A phenylalanine on a β-strand, with acidic residues nearby, was the most distinctive residue of the site on our target, a bacterial HicB family protein.

The target sequence was: MKMKTNDAFDGFTIELFKDTDGDWLARFEELPNVSAFGNSPEKALQELQQAWTLMKESYISHNQSIPLAPSRKEYSGQFNVRVDKRVHRALVLEALRAKISLNALVSQKLTLSVNNEKSSYSS

The starting nanobody (VHH) was: QLQLVESGGGLVQAGGSLRLSCTASGSPYAMGWFRQGPGKEREFVAVINLATGSTYYVDSVKGRFTISRDNAKNTLYLQMNSLKSEDTAVYYCAAKAFSGGMATRYWGKGTRVTVSS

The predicted pose of the binder on its target:
């Protein structure tokens, strides 16, 4: 179960590593400068949470924006892509045959691809 | 790749004070001090978590030694007060950093502290 408002790590992905001394390093995958260690996985995670709390306070005190995890960034839904010319032509021709705009066709294909990932990765 | 340079060692009378410094290259997540007395094995002295400022000390130095860091200069300090002859040792700066998928400990070359009675 995922609790959005109680996530102490604000949606960042946590990596845990055991070092050769038997200590544990914990860090954010997306923001690796946020890291901490402990003599157990639990202690390393506790120290990482404290490190993140202190880092957020530092951003605020220096009038800087707190970084957002990629999963929590706001997205406009508008972006640019570059594709192979043959793919571009194929999409244009398919849109013409379907009597819809290129944007509508691409949006439909992207929506299907994103929604189908759950069934595609079961094996 | 991480380099550590210690300074501040010397001769001091029992009851005196001394401040060791260690400058680190790179981005360690932990720094600390170890020491090796004559005829003894190297022993842990103190460590600081560079992200949180949490500190831990061996019992024999608690209340006498203080580990700290100057974030602006990437420099670790060990303030040693109320020194005893038992504190005579080569003091080594140590750091842990993540590089190439591994968490690795790095050592400085050491700085000698001699406490005379």
């Amino acid at each position: 179960m995922k609790m959005k408002t109680n996530d102490a790590f604000d949606g960042f992905t946590i990596e845990l590593f055991k070092d050769t001394d038997g200590d544990w390093l914990a860090r954010f995958e997306e923001l690796p400068n946020v890291s901490a260690f402990g003599n157990s996985p639990e202690k390393a995670l506790q120290e990482l949470q404290q490190a993140w709390t202190l880092m957020k306070e530092s951003y605020i005190s220096h009038n800087q924006s707190i970084p957002l995890a990629p999963s929590r960034k706001e997205y406009s839904g508008q972006f640019n892509v570059r594709v192979d010319k043959r793919v571009h032509r194929a999409l244009v021709l398919e849109a013409l045959r379907a009597k819809i705009s290129l944007n509508a066709l691409v949006s439909q294909k992207l929506t299907l691809s994103v929604n189908n990932e759950k069934s595609s990765y079961s094996s | 790749q991480l380099q550590l340079v210690e300074s501040g060692g010397g001769l001091v009378q029992a009851g005196g004070s001394l401040r060791l410094s260690c400058t680190a290259s790179g981005s360690p997540y932990a720094m600390g001090w170890f020491r090796q007395g004559p005829g003894k094995e190297r022993e842990f002295v103190a460590v600081i978590n560079l992200a949180t400022g949490s500190t831990y000390y061996v019992d024999s130095v608690k209340g006498r030694f203080t580990i700290s860091r100057d974030n602006a200069k990437n420099t670790l300090y060990l303030q040693m007060n109320s020194l005893k002859s038992e504190d005579t040792a080569v003091y080594y700066c140590a750091a842990k950093a993540f590089s190439g998928g591994m968490a690795t400990r790095y050592w400085g070359k050491g700085t000698r502290v001699t406490v005379s009675s």

All structures and effects on binding were computed with a model, and none was measured. Numbering ran sequentially along each chain, with no antibody scheme, and every mutation was in the binder.

The first mutant, F98D, replaced a ring with no assignable contacts, since the starting design had no reliable pose. The modelled interface deteriorated. The mutant could not be placed either, leaving no structural explanation.

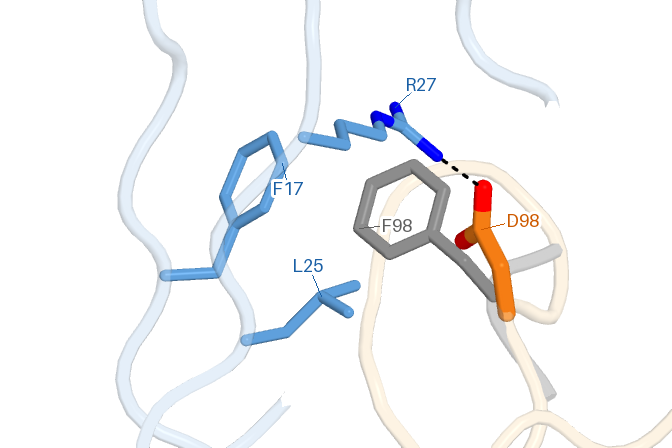
F98D with target F17, L25 and R27, the old side chain in gray, the new one in orange and target residues in blue. These views use one predicted model apiece and draw its polar contacts as dashes; the discussion ignores those that don't recur across predictions.

R105D reversed the charge of an arginine whose partners were likewise unknown. It was predicted to diminish binding, and the pose remained uncertain.

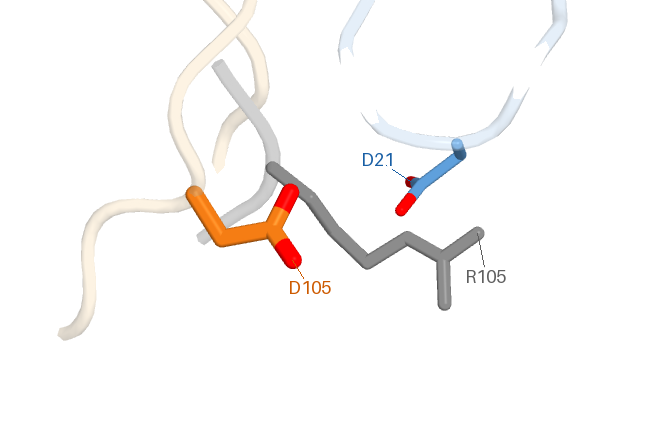
R105D with target D21.

R105H put a shorter, mostly neutral side chain at the same position. This was expected to hurt too, again with no pose to interpret, so the starting design remained the current lead.

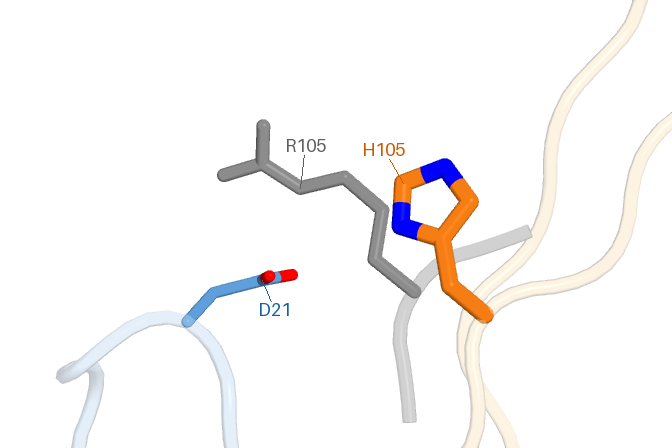
R105H with target D21.

L50V+A51L shrank one residue and enlarged its neighbor, neither having defined contacts. The modelled interface improved greatly, and this mutant became the current lead. A credible pose emerged, with binder L51 against target V34, A51 and M55, while V50 made no consistent contact. Leucine probably anchored the loop in this hydrophobic patch, although neither mutation was tested alone.

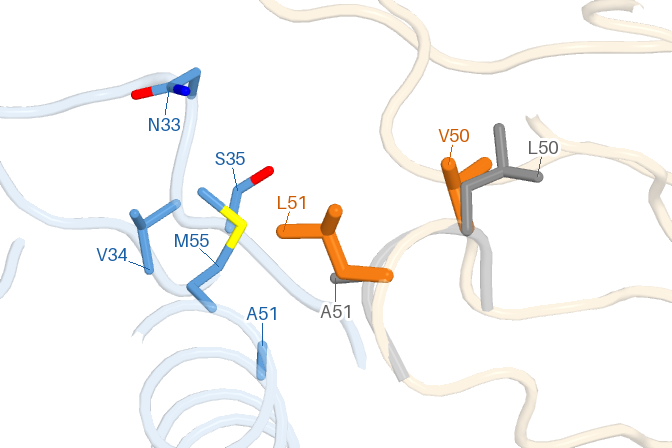
L50V+A51L with target V34, A51 and M55.

Y29Q+L51S changed that leucine along with a tyrosine resting on target L25 and F37. By the model, the mutant was far less likely to bind. It lost its defined pose, plausibly because polar side chains had replaced two sources of hydrophobic packing.

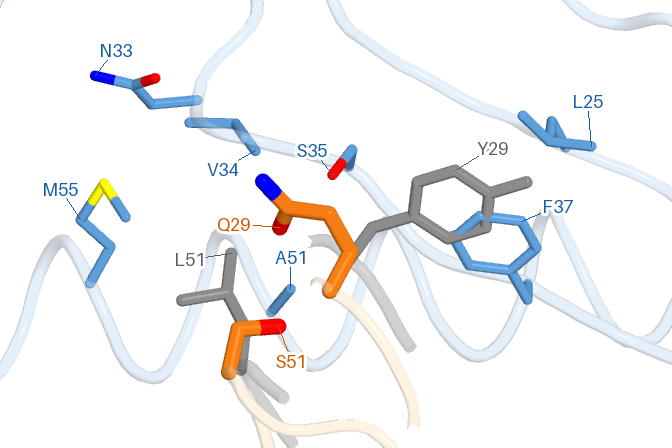
Y29Q+L51S with target L25, V34, F37, A51 and M55.

Y29H+N49T altered the same tyrosine and an asparagine that lay against target F37, hydrogen bonding to its backbone and to target E47. Predicted binding fell sharply, and no dependable pose remained. The smaller ring, the shorter reach of threonine, or both could have been responsible.

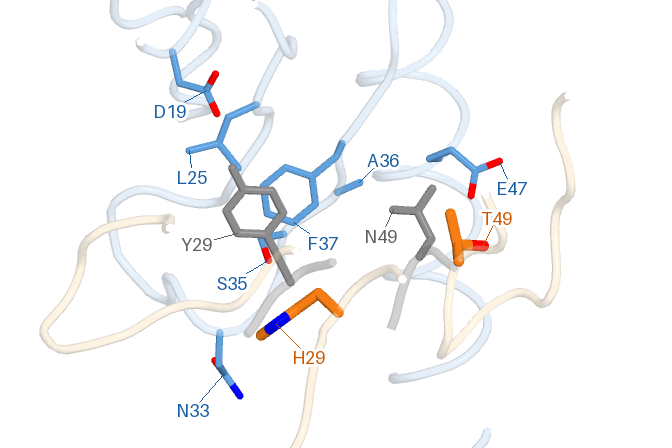
Y29H+N49T with target L25, F37 and E47.

F98I replaced a ring that now covered target F17, L25 and R27. The modelled interface deteriorated. Isoleucine reached only L25, suggesting that a broad, flat side chain was better at spanning these strands.

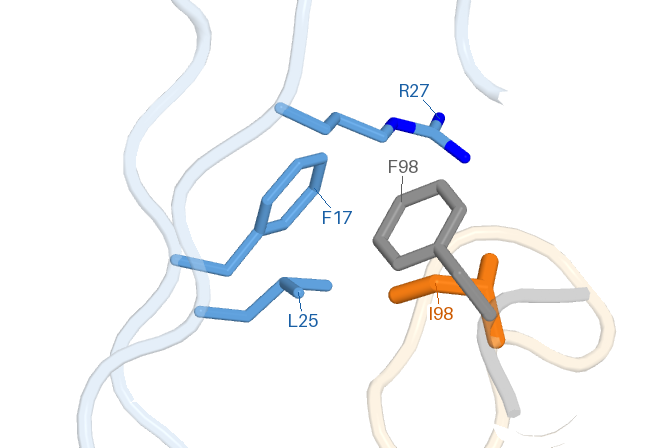
F98I with target F17, L25 and R27.

T52S removed a methyl group from a threonine that hydrogen bonded to target E47 and touched target Q50 and A51. It was predicted to boost binding and was carried forward. Serine kept those contacts, and binder N49 now also packed against E47. The slimmer side chain may have let the loop settle closer to the helix.

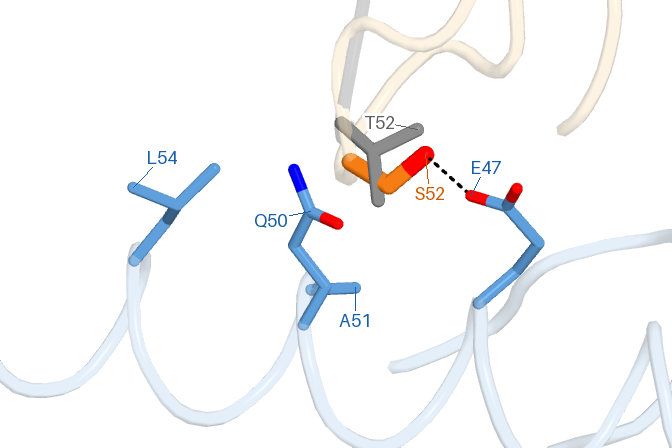
T52S with target E47, Q50 and A51.

A30S+N49W changed two residues in contact with target F37, including the asparagine bonded to its backbone. The modelled interface deteriorated badly, and the binder could no longer be placed. I suspected the bulky tryptophan, though this pair could not separate the two effects.

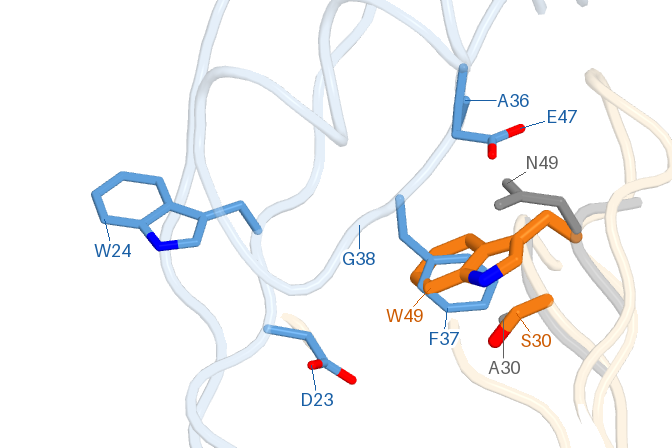
A30S+N49W laid onto the earlier design's pose, with target A36, F37 and E47.

N49F changed only the asparagine, which sat against target F37 and E47. The model made this mutant far less likely to bind and gave it no clear pose. A phenyl ring could not supply the hydrogen bond to the backbone, and it probably crowded the site as well.

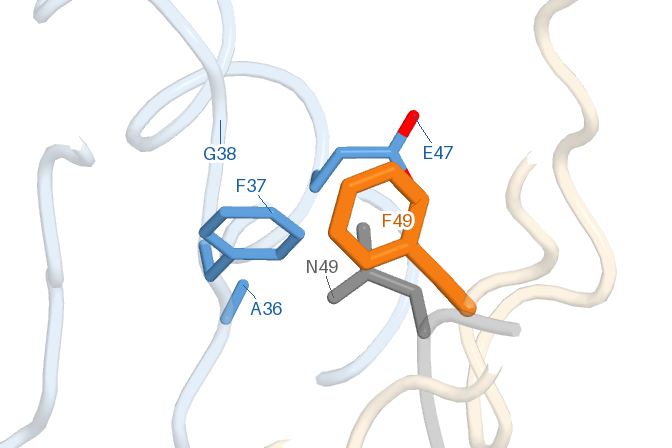
N49F with target A36, F37 and E47.

N49V+S52K replaced that asparagine and the serine beside target E47, Q50 and A51. Together they were expected to hurt severely. V49 still touched F37 but lacked the backbone bond, while K52 formed a salt bridge to E47 and a hydrogen bond to Q50. Elsewhere the binder gained contacts with target D19 and T20, but its V47 left F37, its S54 lost a bond to E47, and its K96 stopped packing on target D21. The new interactions apparently did not repay the losses.

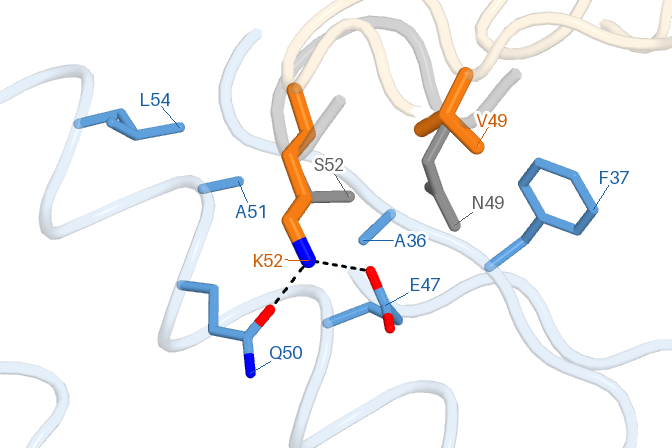
N49V+S52K with target F37, E47 and Q50.

N49R+S54Q lengthened both the asparagine at target F37 and a serine that hydrogen bonded to target E47. Predicted binding diminished greatly, with no trustworthy pose. Arginine might have complemented the glutamate's charge, but this region seemed to suit short side chains.

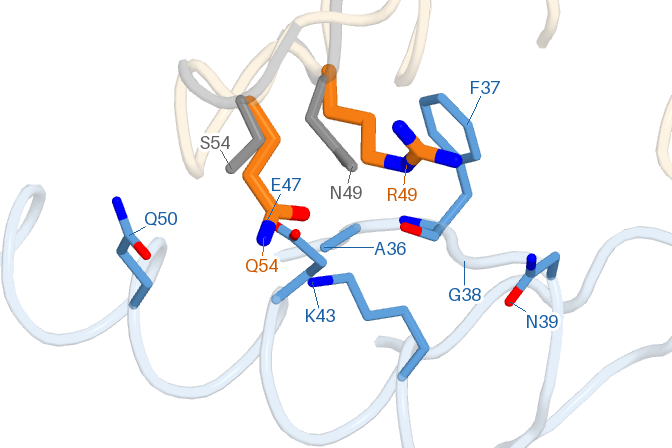
N49R+S54Q laid onto the earlier design's pose, with target F37, K43, E47 and Q50.

S54K+R105S exchanged the same serine and an arginine that now formed a salt bridge with target D21. The modelled interface deteriorated sharply and the pose became uncertain, perhaps because two separate polar attachments were disturbed at once.

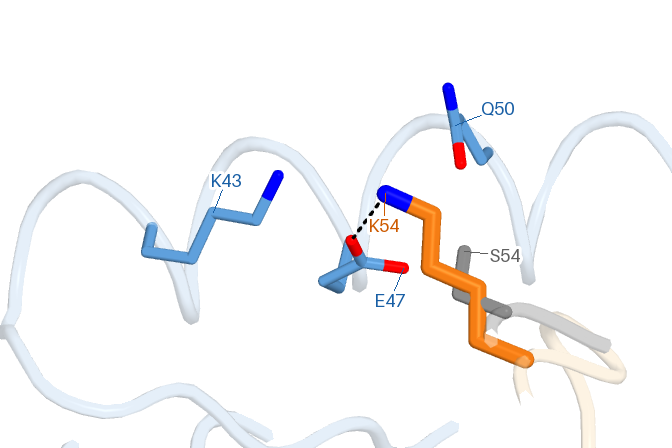
S54K with target K43, E47 and Q50.

S52H+F98I changed the serine on the target helix and the ring over target F17, L25 and R27. The result was far less likely to bind, by the model, and had no settled pose. F98I alone had been less damaging in an earlier lead, so histidine probably added a penalty by crowding the helix.

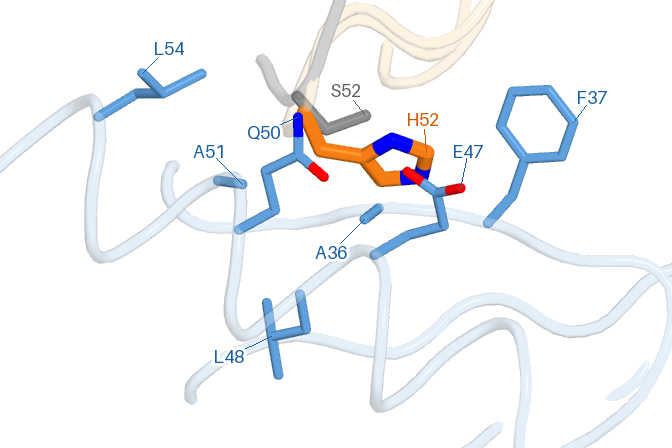
S52H laid onto the earlier design's pose, with target E47, Q50 and A51.

A30Y+R105H replaced the alanine touching target F37 and the arginine paired with target D21. Predicted binding was essentially unchanged, and the current lead stayed. Y30 still met F37 and H105 hydrogen bonded to D21, so both may have been tolerated, or their effects may have cancelled.

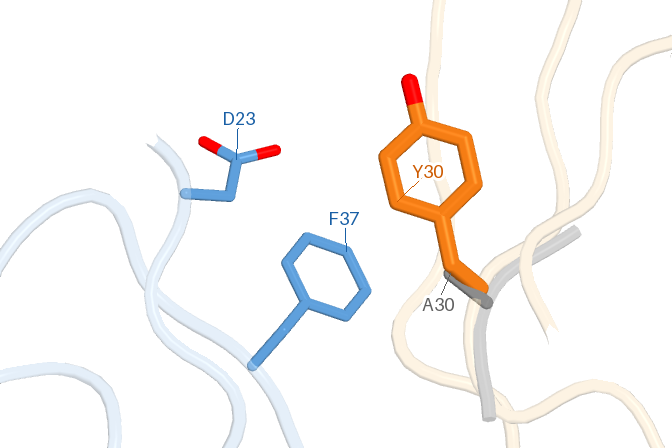
A30Y with target D23 and F37.

A30S+A103F changed that alanine again, plus another that only grazed target D19. The modelled interface improved, making this the current lead. S30 stayed against target F37, while F103 spread over target F17, K18, D19 and L25. Binder Y29 gained a hydrogen bond to D19, and binder K96 lost its packing on target D21. The added ring was the likelier cause, although it was never tested alone.

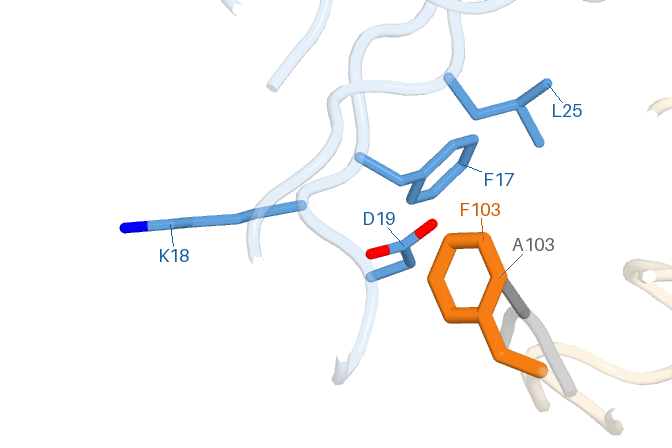
A103F with target F17, K18, D19 and L25.

L51I+F103Y altered the leucine, by then resting on target V34 alone, and the new ring on the target strands. The pair was expected to hurt and was not kept. I51 touched target A51 and M55 instead of V34, and Y103 lost target F17 while keeping its other partners. Either shift could have loosened the fit.

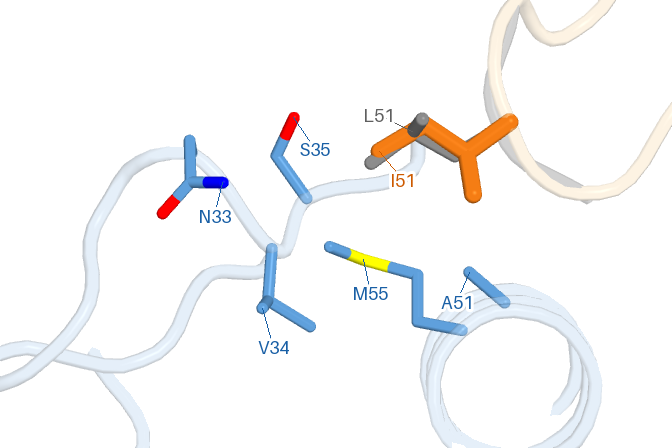
L51I with target V34, A51 and M55.

The best design overall carried A30S+L50V+A51L+T52S+A103F. It had a confidently modelled interface and was predicted to be far more likely to bind than the start.

Its sequence was: QLQLVESGGGLVQAGGSLRLSCTASGSPYSMGWFRQGPGKEREFVAVINVLSGSTYYVDSVKGRFTISRDNAKNTLYLQMNSLKSEDTAVYYCAAKAFSGGMFTRYWGKGTRVTVSS

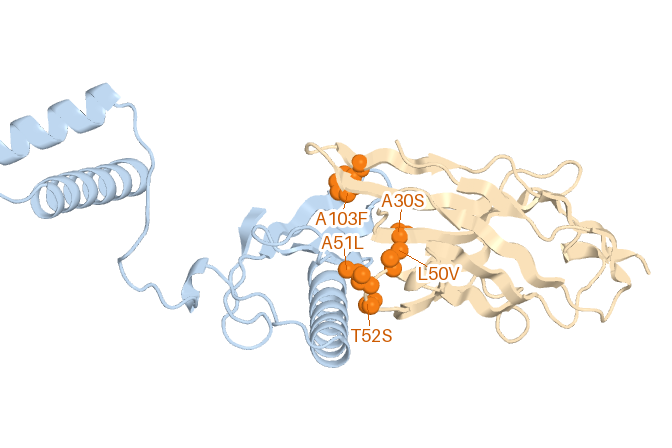
The whole final complex, with the target in pale blue, the binder in pale orange and side chains that differ from the start as orange spheres.

The predictions favored a binder that laid aromatic rings across the target's strands: Y29 on L25 and F37, and F98 and F103 around F17 and L25. They also favored leucine at binder position 51, against target V34. Near target F37 and E47 they preferred short polar side chains, with binder N49 bonding to the F37 backbone and S52 and S54 to E47. Binder K96 and R105 formed salt bridges to the acidic patch of target D19, D21 and D23, although K96 was never varied. Binder position 30 appeared permissive.

The main thing to avoid was replacing N49, since every mutant that did so was predicted to fare far worse. The model also disfavored losing the ring at 98, along with combinations that put larger residues at 52 or 54 or gave up Y29 or L51.